# Reshaping a minibinder against a SnoaL-like protein

Our target was a SnoaL-like domain-containing protein. The site was a mostly helical surface near its N-terminus, where alanines, leucines and a phenylalanine formed a nonpolar patch bordered by charged side chains.

The target sequence: MSKTSPEQNKALVLAAFDTLFNKRDYAAAERFWSDKYIQHSAHIEPGRDGLFNLIRSIPDSLRYEHGPILAEGDYVIVHGRFSGHGRPAAWIAADIVRIENGKLAEHWDVLQDEANQAESKSGLPMFGDRFPA

The starting binder, 64 residues long: DDDDFADRFFELLKEFVRNGEDDPESARRFYRFLYGEDAEVTDEILAAFLSRDLFRSFRRLLRQ

The two are predicted to dock like this:
């Protein structure tokens, strides 16, 4: 397989995230992640199993929305929103993924609780064009 | 087989994006590639799949 382009890497990440987080189809999602997947998030146990087990523990109402997505070389960064995870505030995320051999191979993130309008100093939403209801 | 996953993913994704609204079978092929050959793909499931922000993003990305 030839090396995937940055645009191809973006499509892989978006499809992988939708399959795992929104569809919760673990067999389908597994095909996107390397069996040597390396996890750096402080909230996730090591490996592909660590990620998939975390998602299995979250309510079926979990939803992921992607915003801006950028890529250079083998790396993808995607701005996103996780909701329905059993907490009062959604998580606003920046997820960083390294692609290797057409698969998601390595991941870092930062997460922040989503601010509502009353909490926002800027007066603008952290994600999308509207504050959470 | 896994060595060809990305190539097959992109082949079917391009077909889906190019033809999906006018050729539901290309959309069904991509859906079944993602979720299994035995996956149920009713007209309602397919319509929901085509209407997602994800589909719009794929069209934007493949325009490049």
């Amino acid at each position: 397989m030839s090396k995937t382009s940055p645009e191809q890497n973006k499509a892989l990440v978006l499809a992988a995230f939708d399959t795992l987080f929104n569809k919760r189809d673990y067999a389908a999602a597994e095909r996107f992640w390397s069996d040597k997947y390396i996890q750096h998030s402080a909230h996730i146990e090591p490996g592909r199993d660590g990620l998939f087990n975390l998602i299995r523990s979250i309510p079926d109402s979990l939803r992921y929305e992607h915003g801006p997505i950028l890529a250079e070389g083998d790396y993808v960064i995607v701005h996103g929103r996780f909701s329905g995870h059993g907490r009062p505030a959604a998580w606003i995320a920046a997820d960083i993924v390294r692609i290797e051999n057409g698969k998601l191979a390595e991941h870092w993130d930062v997460l922040q609780d989503e601010a509502n309008q009353a909490e926002s100093k800027s007066g603008l939403p952290m994600f999308g064009d509207r504050f959470p209801a | 087989d896994d060595d060809d996953f990305a190539d097959r993913f992109f082949e079917l994704l391009k077909e889906f994006v190019r033809n999906g609204e006018d050729d539901p079978e290309s959309a069904r092929r991509f859906y079944r590639f993602l979720y299994g050959e035995d996956a149920e793909v009713t007209d309602e499931i397919l319509a929901a799949f085509l209407s997602r922000d994800l589909f719009r993003s794929f069209r934007r990305l493949l325009r490049q």

Every structure and outcome here came from computational prediction, and none was measured.

At the outset, the binder's first helix laid F5, A6, F9 and F10 against the target, its second contributed F33, L34 and Y35, and its fourth added L54, S57, F58 and L61. In each round, a script mutated the running best, and the variant was compared with it.

## Round 1: L61V

Applied to this binder, L61V was predicted to be beneficial for binding. Leucine in the fourth helix had rested against target K10 and A11, and valine kept both partners. Perhaps the shorter side chain fitted more comfortably, though the contacts alone did not explain the gain. The mutation was carried forward.

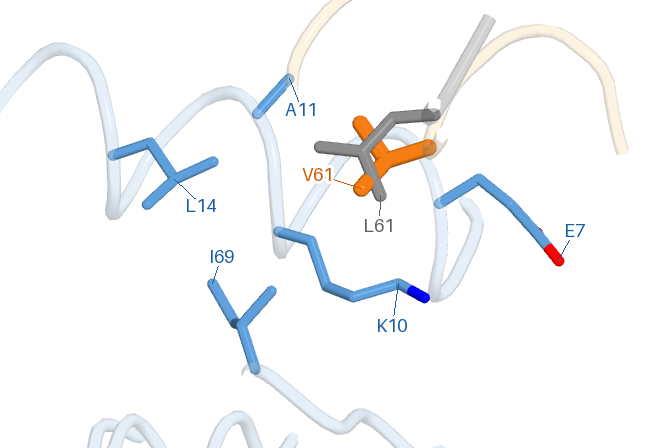
Binder L61V near target K10, A11 and L14, with the old side chain gray, the new one orange and target residues blue. Dashes in these pictures mark polar contacts in a single prediction; the text counts only contacts that most of the models share.

## Round 2: F5E and L62R

The binder was altered by F5E and L62R, and its predicted grip loosened sharply. Binder F5 had lain against target R31 and F32, while binder L62 had grazed target E7 and A11. The variant could not be placed reliably. Trading nonpolar side chains for charges was a plausible cause, but either mutation could have been responsible. Both were dropped.

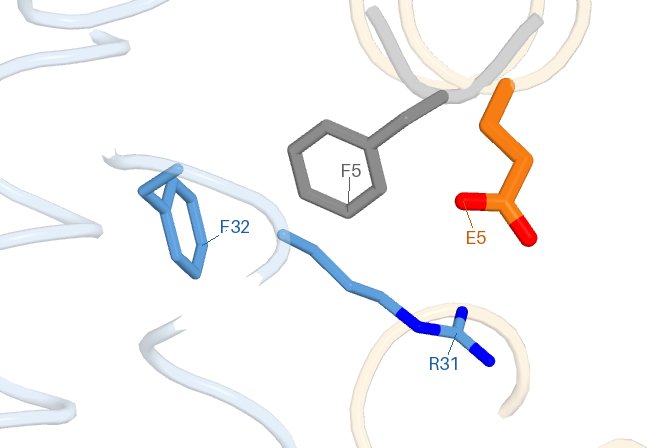
Binder F5E beside target R31 and F32.

## Round 3: R60E

The R60E variant probably bound worse, according to the prediction. This reversed a charge on the fourth helix, but neither side chain held a lasting contact with the target, so the loss went unexplained. The arginine stayed.

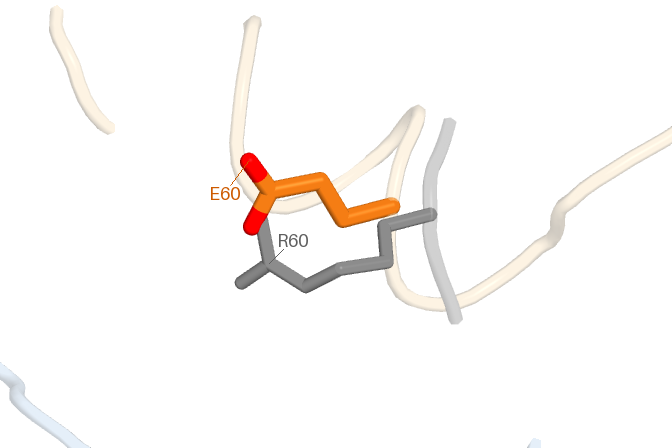
Binder R60E, with no target residue near enough to draw.

## Round 4: A6F

Modelled binding strength for the A6F variant seemed far lower than for the running best. Binder A6 had nestled against G102 in a target loop, and with phenylalanine no dependable arrangement emerged. A methyl group so close to the target backbone probably left no room for a ring. The alanine stayed.

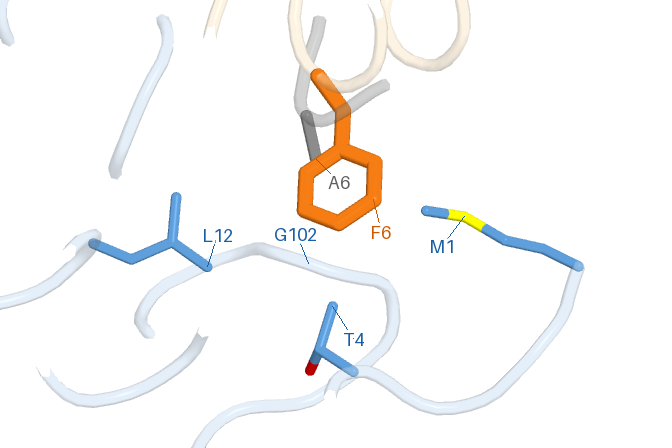
Binder A6F among target M1, T4, L12 and G102.

## Round 5: D7N

The D7N variant was expected to keep the affinity of the running best. Aspartate in the first helix had leaned on target M1, whereas asparagine only brushed it. Apparently neither that contact nor the charge mattered much, and the mutation was not adopted.

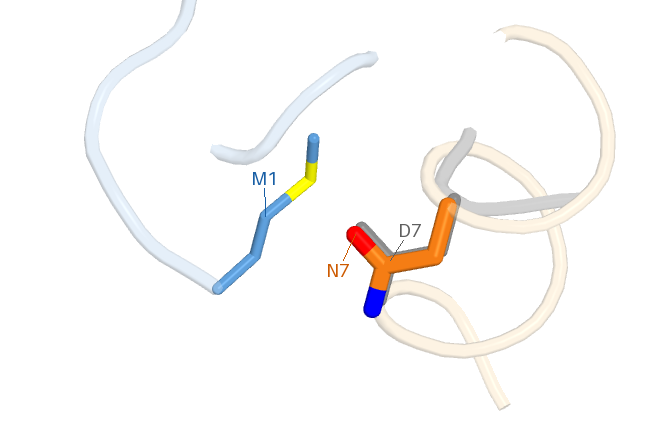
Binder D7N beside target M1.

## Round 6: F10V, L13A and L46V

Together, F10V, L13A and L46V were predicted to benefit binding. Binder F10 had reached target T4, Q8 and L12, and valine retained only Q8. L13A gave up a faint touch on target A11, while position 46, in the binder's third helix, had no steady partner before or after.

Meanwhile, binder L62 settled against target Q8 and A11. Smaller side chains may have let the helices reseat, though no single mutation could be credited. All three were carried forward.

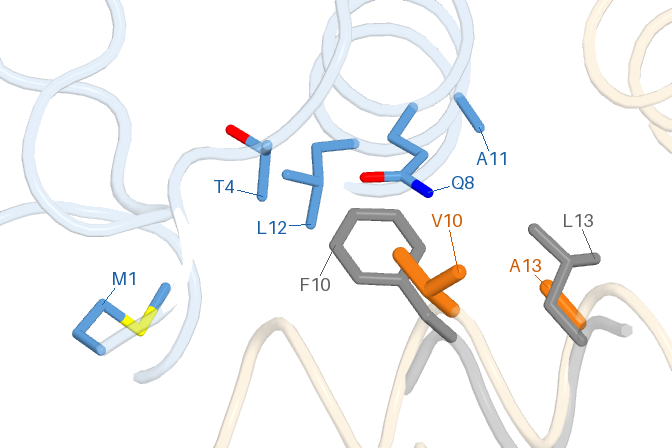
Binder F10V and L13A near target T4, Q8, A11 and L12.

## Round 7: A6S and L62A

The binder received A6S and L62A, and its computed hold weakened greatly. Binder A6 had met target G102, and binder L62 had covered target Q8 and A11. The variant's position was too uncertain to assign contacts. A hydroxyl in a tight spot, the loss of leucine's bulk, or both could have been at fault. Neither mutation was kept.

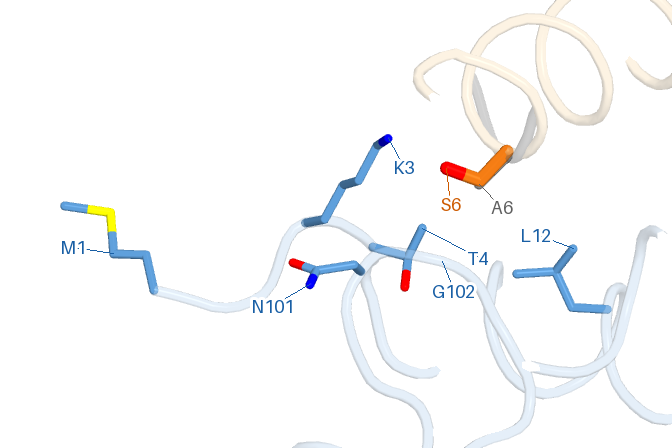
Binder A6S near target T4, L12, N101 and G102.

## Round 8: L62K

The L62K variant probably bound far worse, as modelled. Leucine had lain against target Q8 and A11, and lysine left no trustworthy binding arrangement. This time position 62 changed alone, suggesting that a charge was poorly tolerated beside the target's alanine. The leucine stayed.

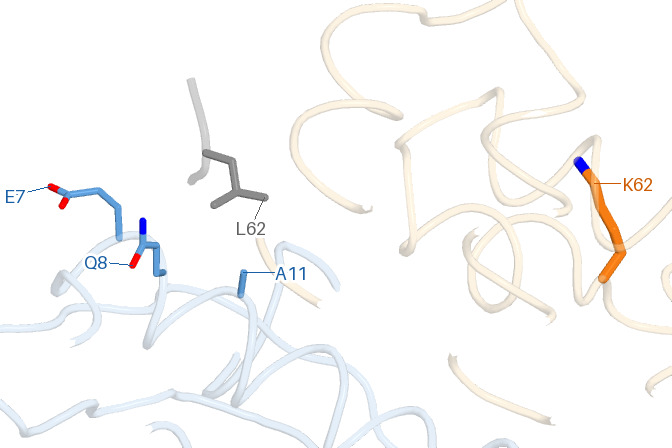
Binder L62K, laid onto the earlier design's pose, near target E7, Q8 and A11.

## Round 9: R63L

Predicted binding strength for the R63L variant seemed higher than for the running best. Neither side chain at this end of the fourth helix engaged the target consistently. Elsewhere, binder Y31 gained a hydrogen bond to target K23, but its link to the mutation was unclear. R63L was carried forward.

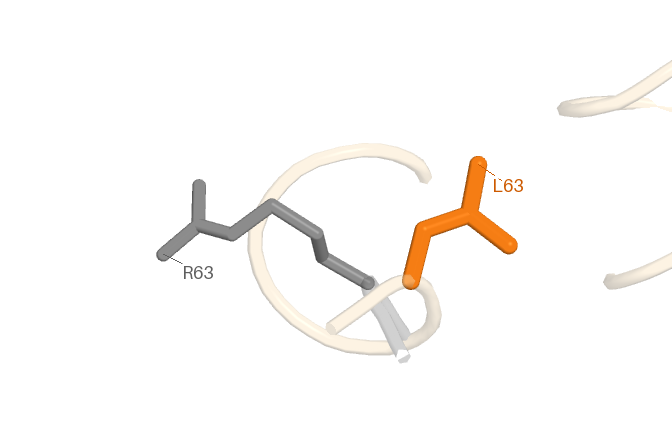
Binder R63L, with no target residue close enough to show.

## Round 10: A6V and L34A

The variant with A6V and L34A was expected to lose much of its affinity. Valine still met target G102, but L34A traded packing against target F32 for glancing contacts with target T19, A28 and F32. Among other shifts, target K103 exchanged binder F5 for binder D2, and binder R52 approached the likewise positive target K23. Crowding at binder position 6 or a gap at 34 could have contributed. Both mutations were dropped.

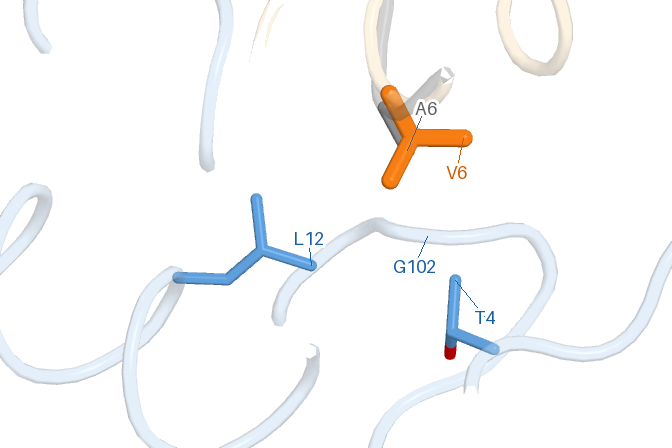
Binder A6V near target T4, L12 and G102.

## Round 11: S57M

In this binder, S57M was predicted to be detrimental to binding. Serine had touched H66 on a target strand and formed a hydrogen bond with it. Methionine lay against target L14 and I69 instead. That nonpolar contact apparently did not repay the lost polar one, so serine stayed.

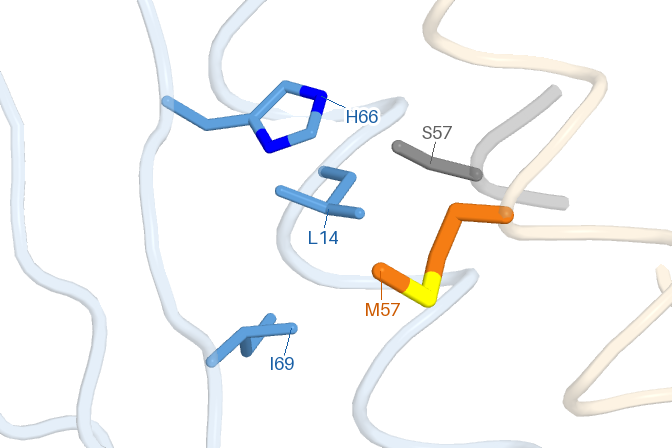
Binder S57M among target L14, H66 and I69.

## Round 12: F33W and L34I

The second helix was altered by F33W and L34I, and the binder's predicted grip loosened. Binder F33 had made a backbone hydrogen bond to target R31, which tryptophan merely skimmed. Isoleucine only brushed target T19, A28 and F32, where leucine had sat against F32. Binder Y35 gained contacts with target D25 and A28, apparently too little compensation. Shape seemed to matter here, and neither mutation was kept.

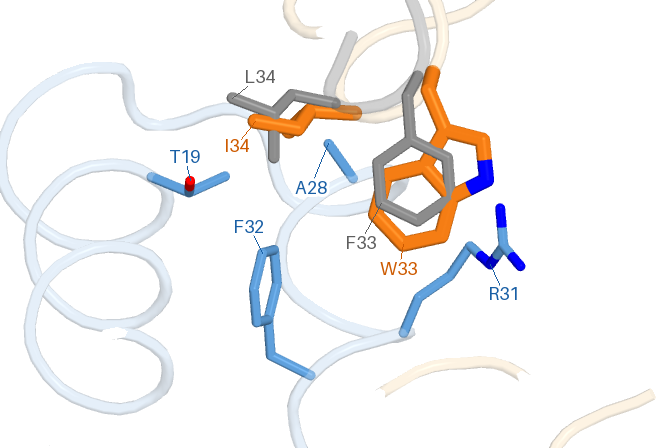
Binder F33W and L34I near target T19, A28, R31 and F32.

## Round 13: F58L

The F58L variant probably bound better, by the computed comparison. Phenylalanine in the fourth helix had spanned target A11 and A15, and leucine kept only A11. Binder F33 gained packing against target R31, while target K23 lost its hydrogen bond to binder Y31 and had binder R52 close by. These mixed changes offered no clear explanation. F58L was carried forward.

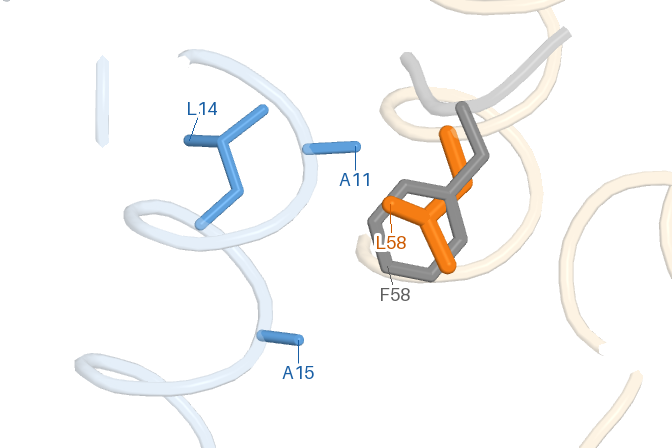
Binder F58L beside target A11, L14 and A15.

## Round 14: R60E

Computed binding strength for the R60E variant seemed level with the running best. Arginine now grazed target H66, and glutamate had no stable partner. The same mutation had been unfavorable in round 3, so its effect appeared to depend on the surrounding design. It was not adopted.

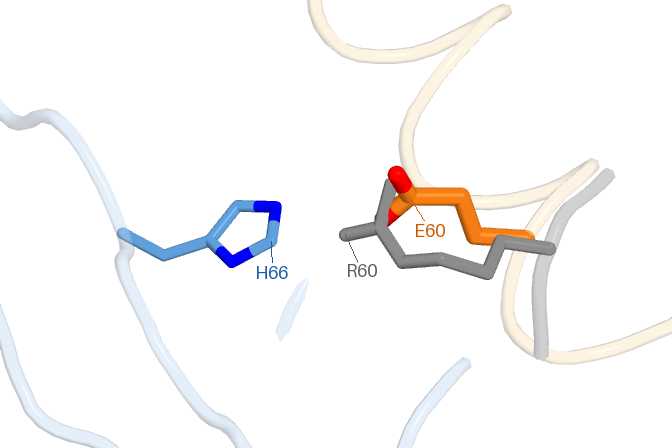
Binder R60E near target H66.

## Round 15: R52L

The R52L variant was expected to retain about the same affinity. This loop arginine had sat against target K23, positive beside positive, and leucine made no persistent contact. Relief from repulsion may have been offset by lost packing, or both may have mattered little. The running best stood.

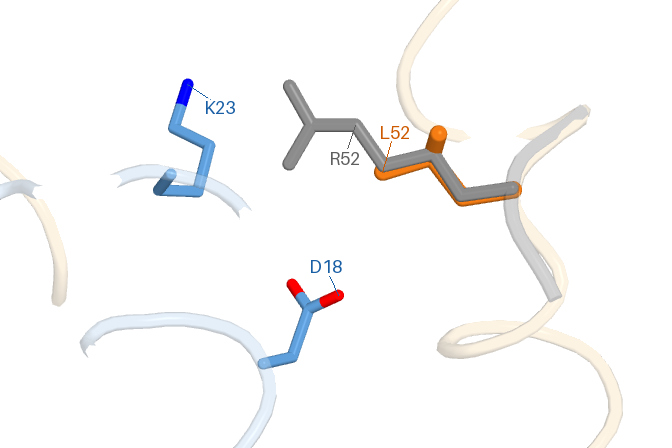
Binder R52L near target D18 and K23.

## Round 16: V61D

Applied here, V61D was predicted to harm binding. Valine had fitted against target K10, A11 and L14. Aspartate kept only K10, forming a salt bridge with it, and binder Y31 regained its hydrogen bond to target K23. These polar gains apparently could not replace the nonpolar packing. The valine stayed.

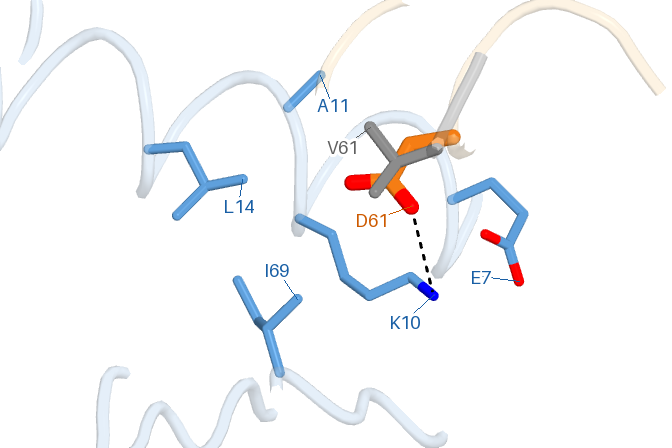
Binder V61D near target K10, A11 and L14.

## Round 17: F5L

The binder was changed by F5L, and its modelled grip slackened. The ring had reached target R31, F32 and K103, whereas leucine reached only R31. Binder D2 picked up target K103, but binder F33 lost its packing against target R31. A broad aromatic face probably suited this stretch better, and phenylalanine stayed.

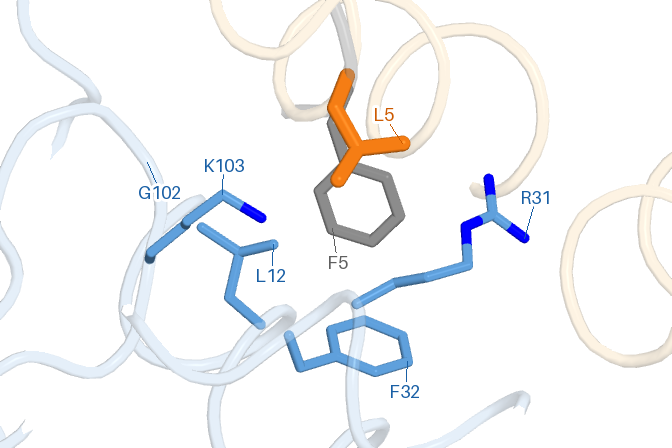
Binder F5L near target R31, F32 and K103.

## Round 18: A39L and R52S

The variant with A39L and R52S probably bound better, the prediction indicated. Both positions lay in binder loops, and 39 had no regular target contact before or after. Serine ended the like-charge encounter with target K23, but so had leucine in round 15, without benefit. Charge removal alone therefore did not explain the gain, and neither mutation could be singled out. Both were carried forward.

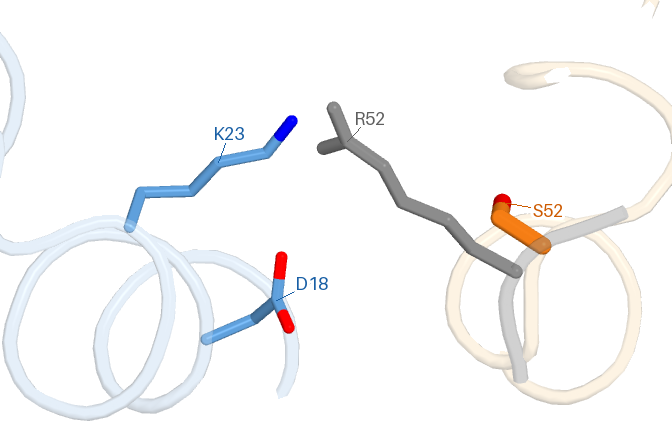
Binder R52S near target D18 and K23.

## Round 19: F16Y and R32Q

With F16Y and R32Q, predicted binding strength seemed on a par with the running best. One added a hydroxyl in the first helix, and the other removed a charge in the second. Neither position held on to the target in either form, and the pair was not adopted.

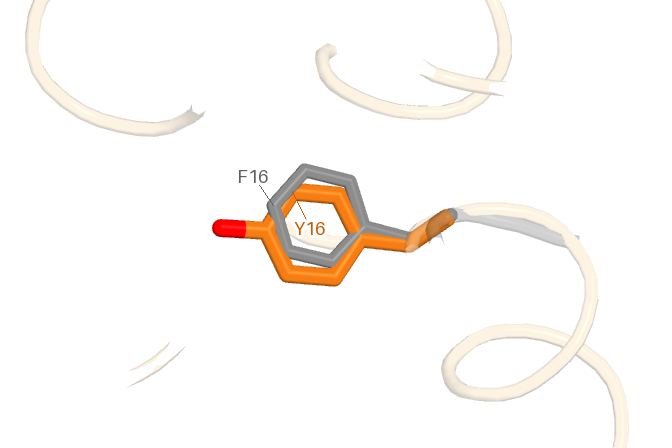
Binder F16Y, with no target residue within drawing range.

## The accumulated mutations and what the target favored

The overall best design came from round 18 and carried F10V, L13A, A39L, L46V, R52S, F58L, L61V and R63L. It was predicted to bind far better than the start, with a confidently modelled interface.

Its sequence: DDDDFADRFVELAKEFVRNGEDDPESARRFYRFLYGEDLEVTDEIVAAFLSSDLFRSLRRVLLQ

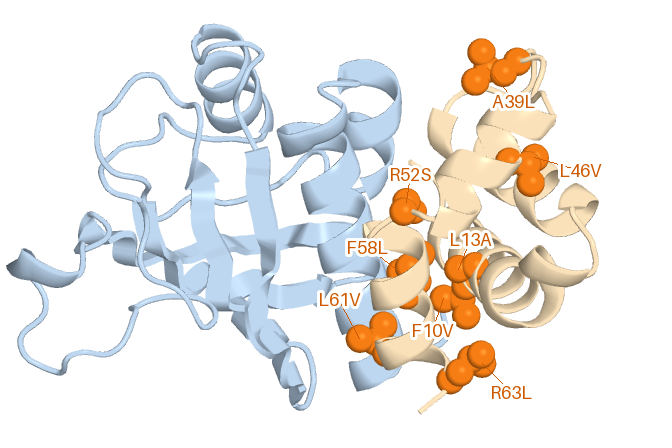
The final complex, with the target pale blue, the binder pale orange and side chains that differ from the start as orange spheres.

So what did this target want? On the binder's first helix, the predictions favored an aromatic F5 across target R31, F32 and K103, and a small A6 against target G102. Binder F9, never varied, covered target A11, L12, A15 and F32, while binder V10 met target Q8. On the second helix, they favored keeping binder F33 and L34 against target R31 and F32, although neither was varied alone. Binder Y35 rested on target K23.

On the fourth helix, they favored a hydrogen-bonding serine at 57 facing target H66, then aliphatic side chains, binder L58, V61 and L62, gathered around target A11. Binder L54 extended that surface to target A15.

The predictions argued against charges at binder positions 61 and 62, bulk at 6, loss of the ring at 5, and a long nonpolar side chain at 57. Above all, they favored closely fitted nonpolar side chains over the target's alanine patch, which even a new salt bridge did not replace.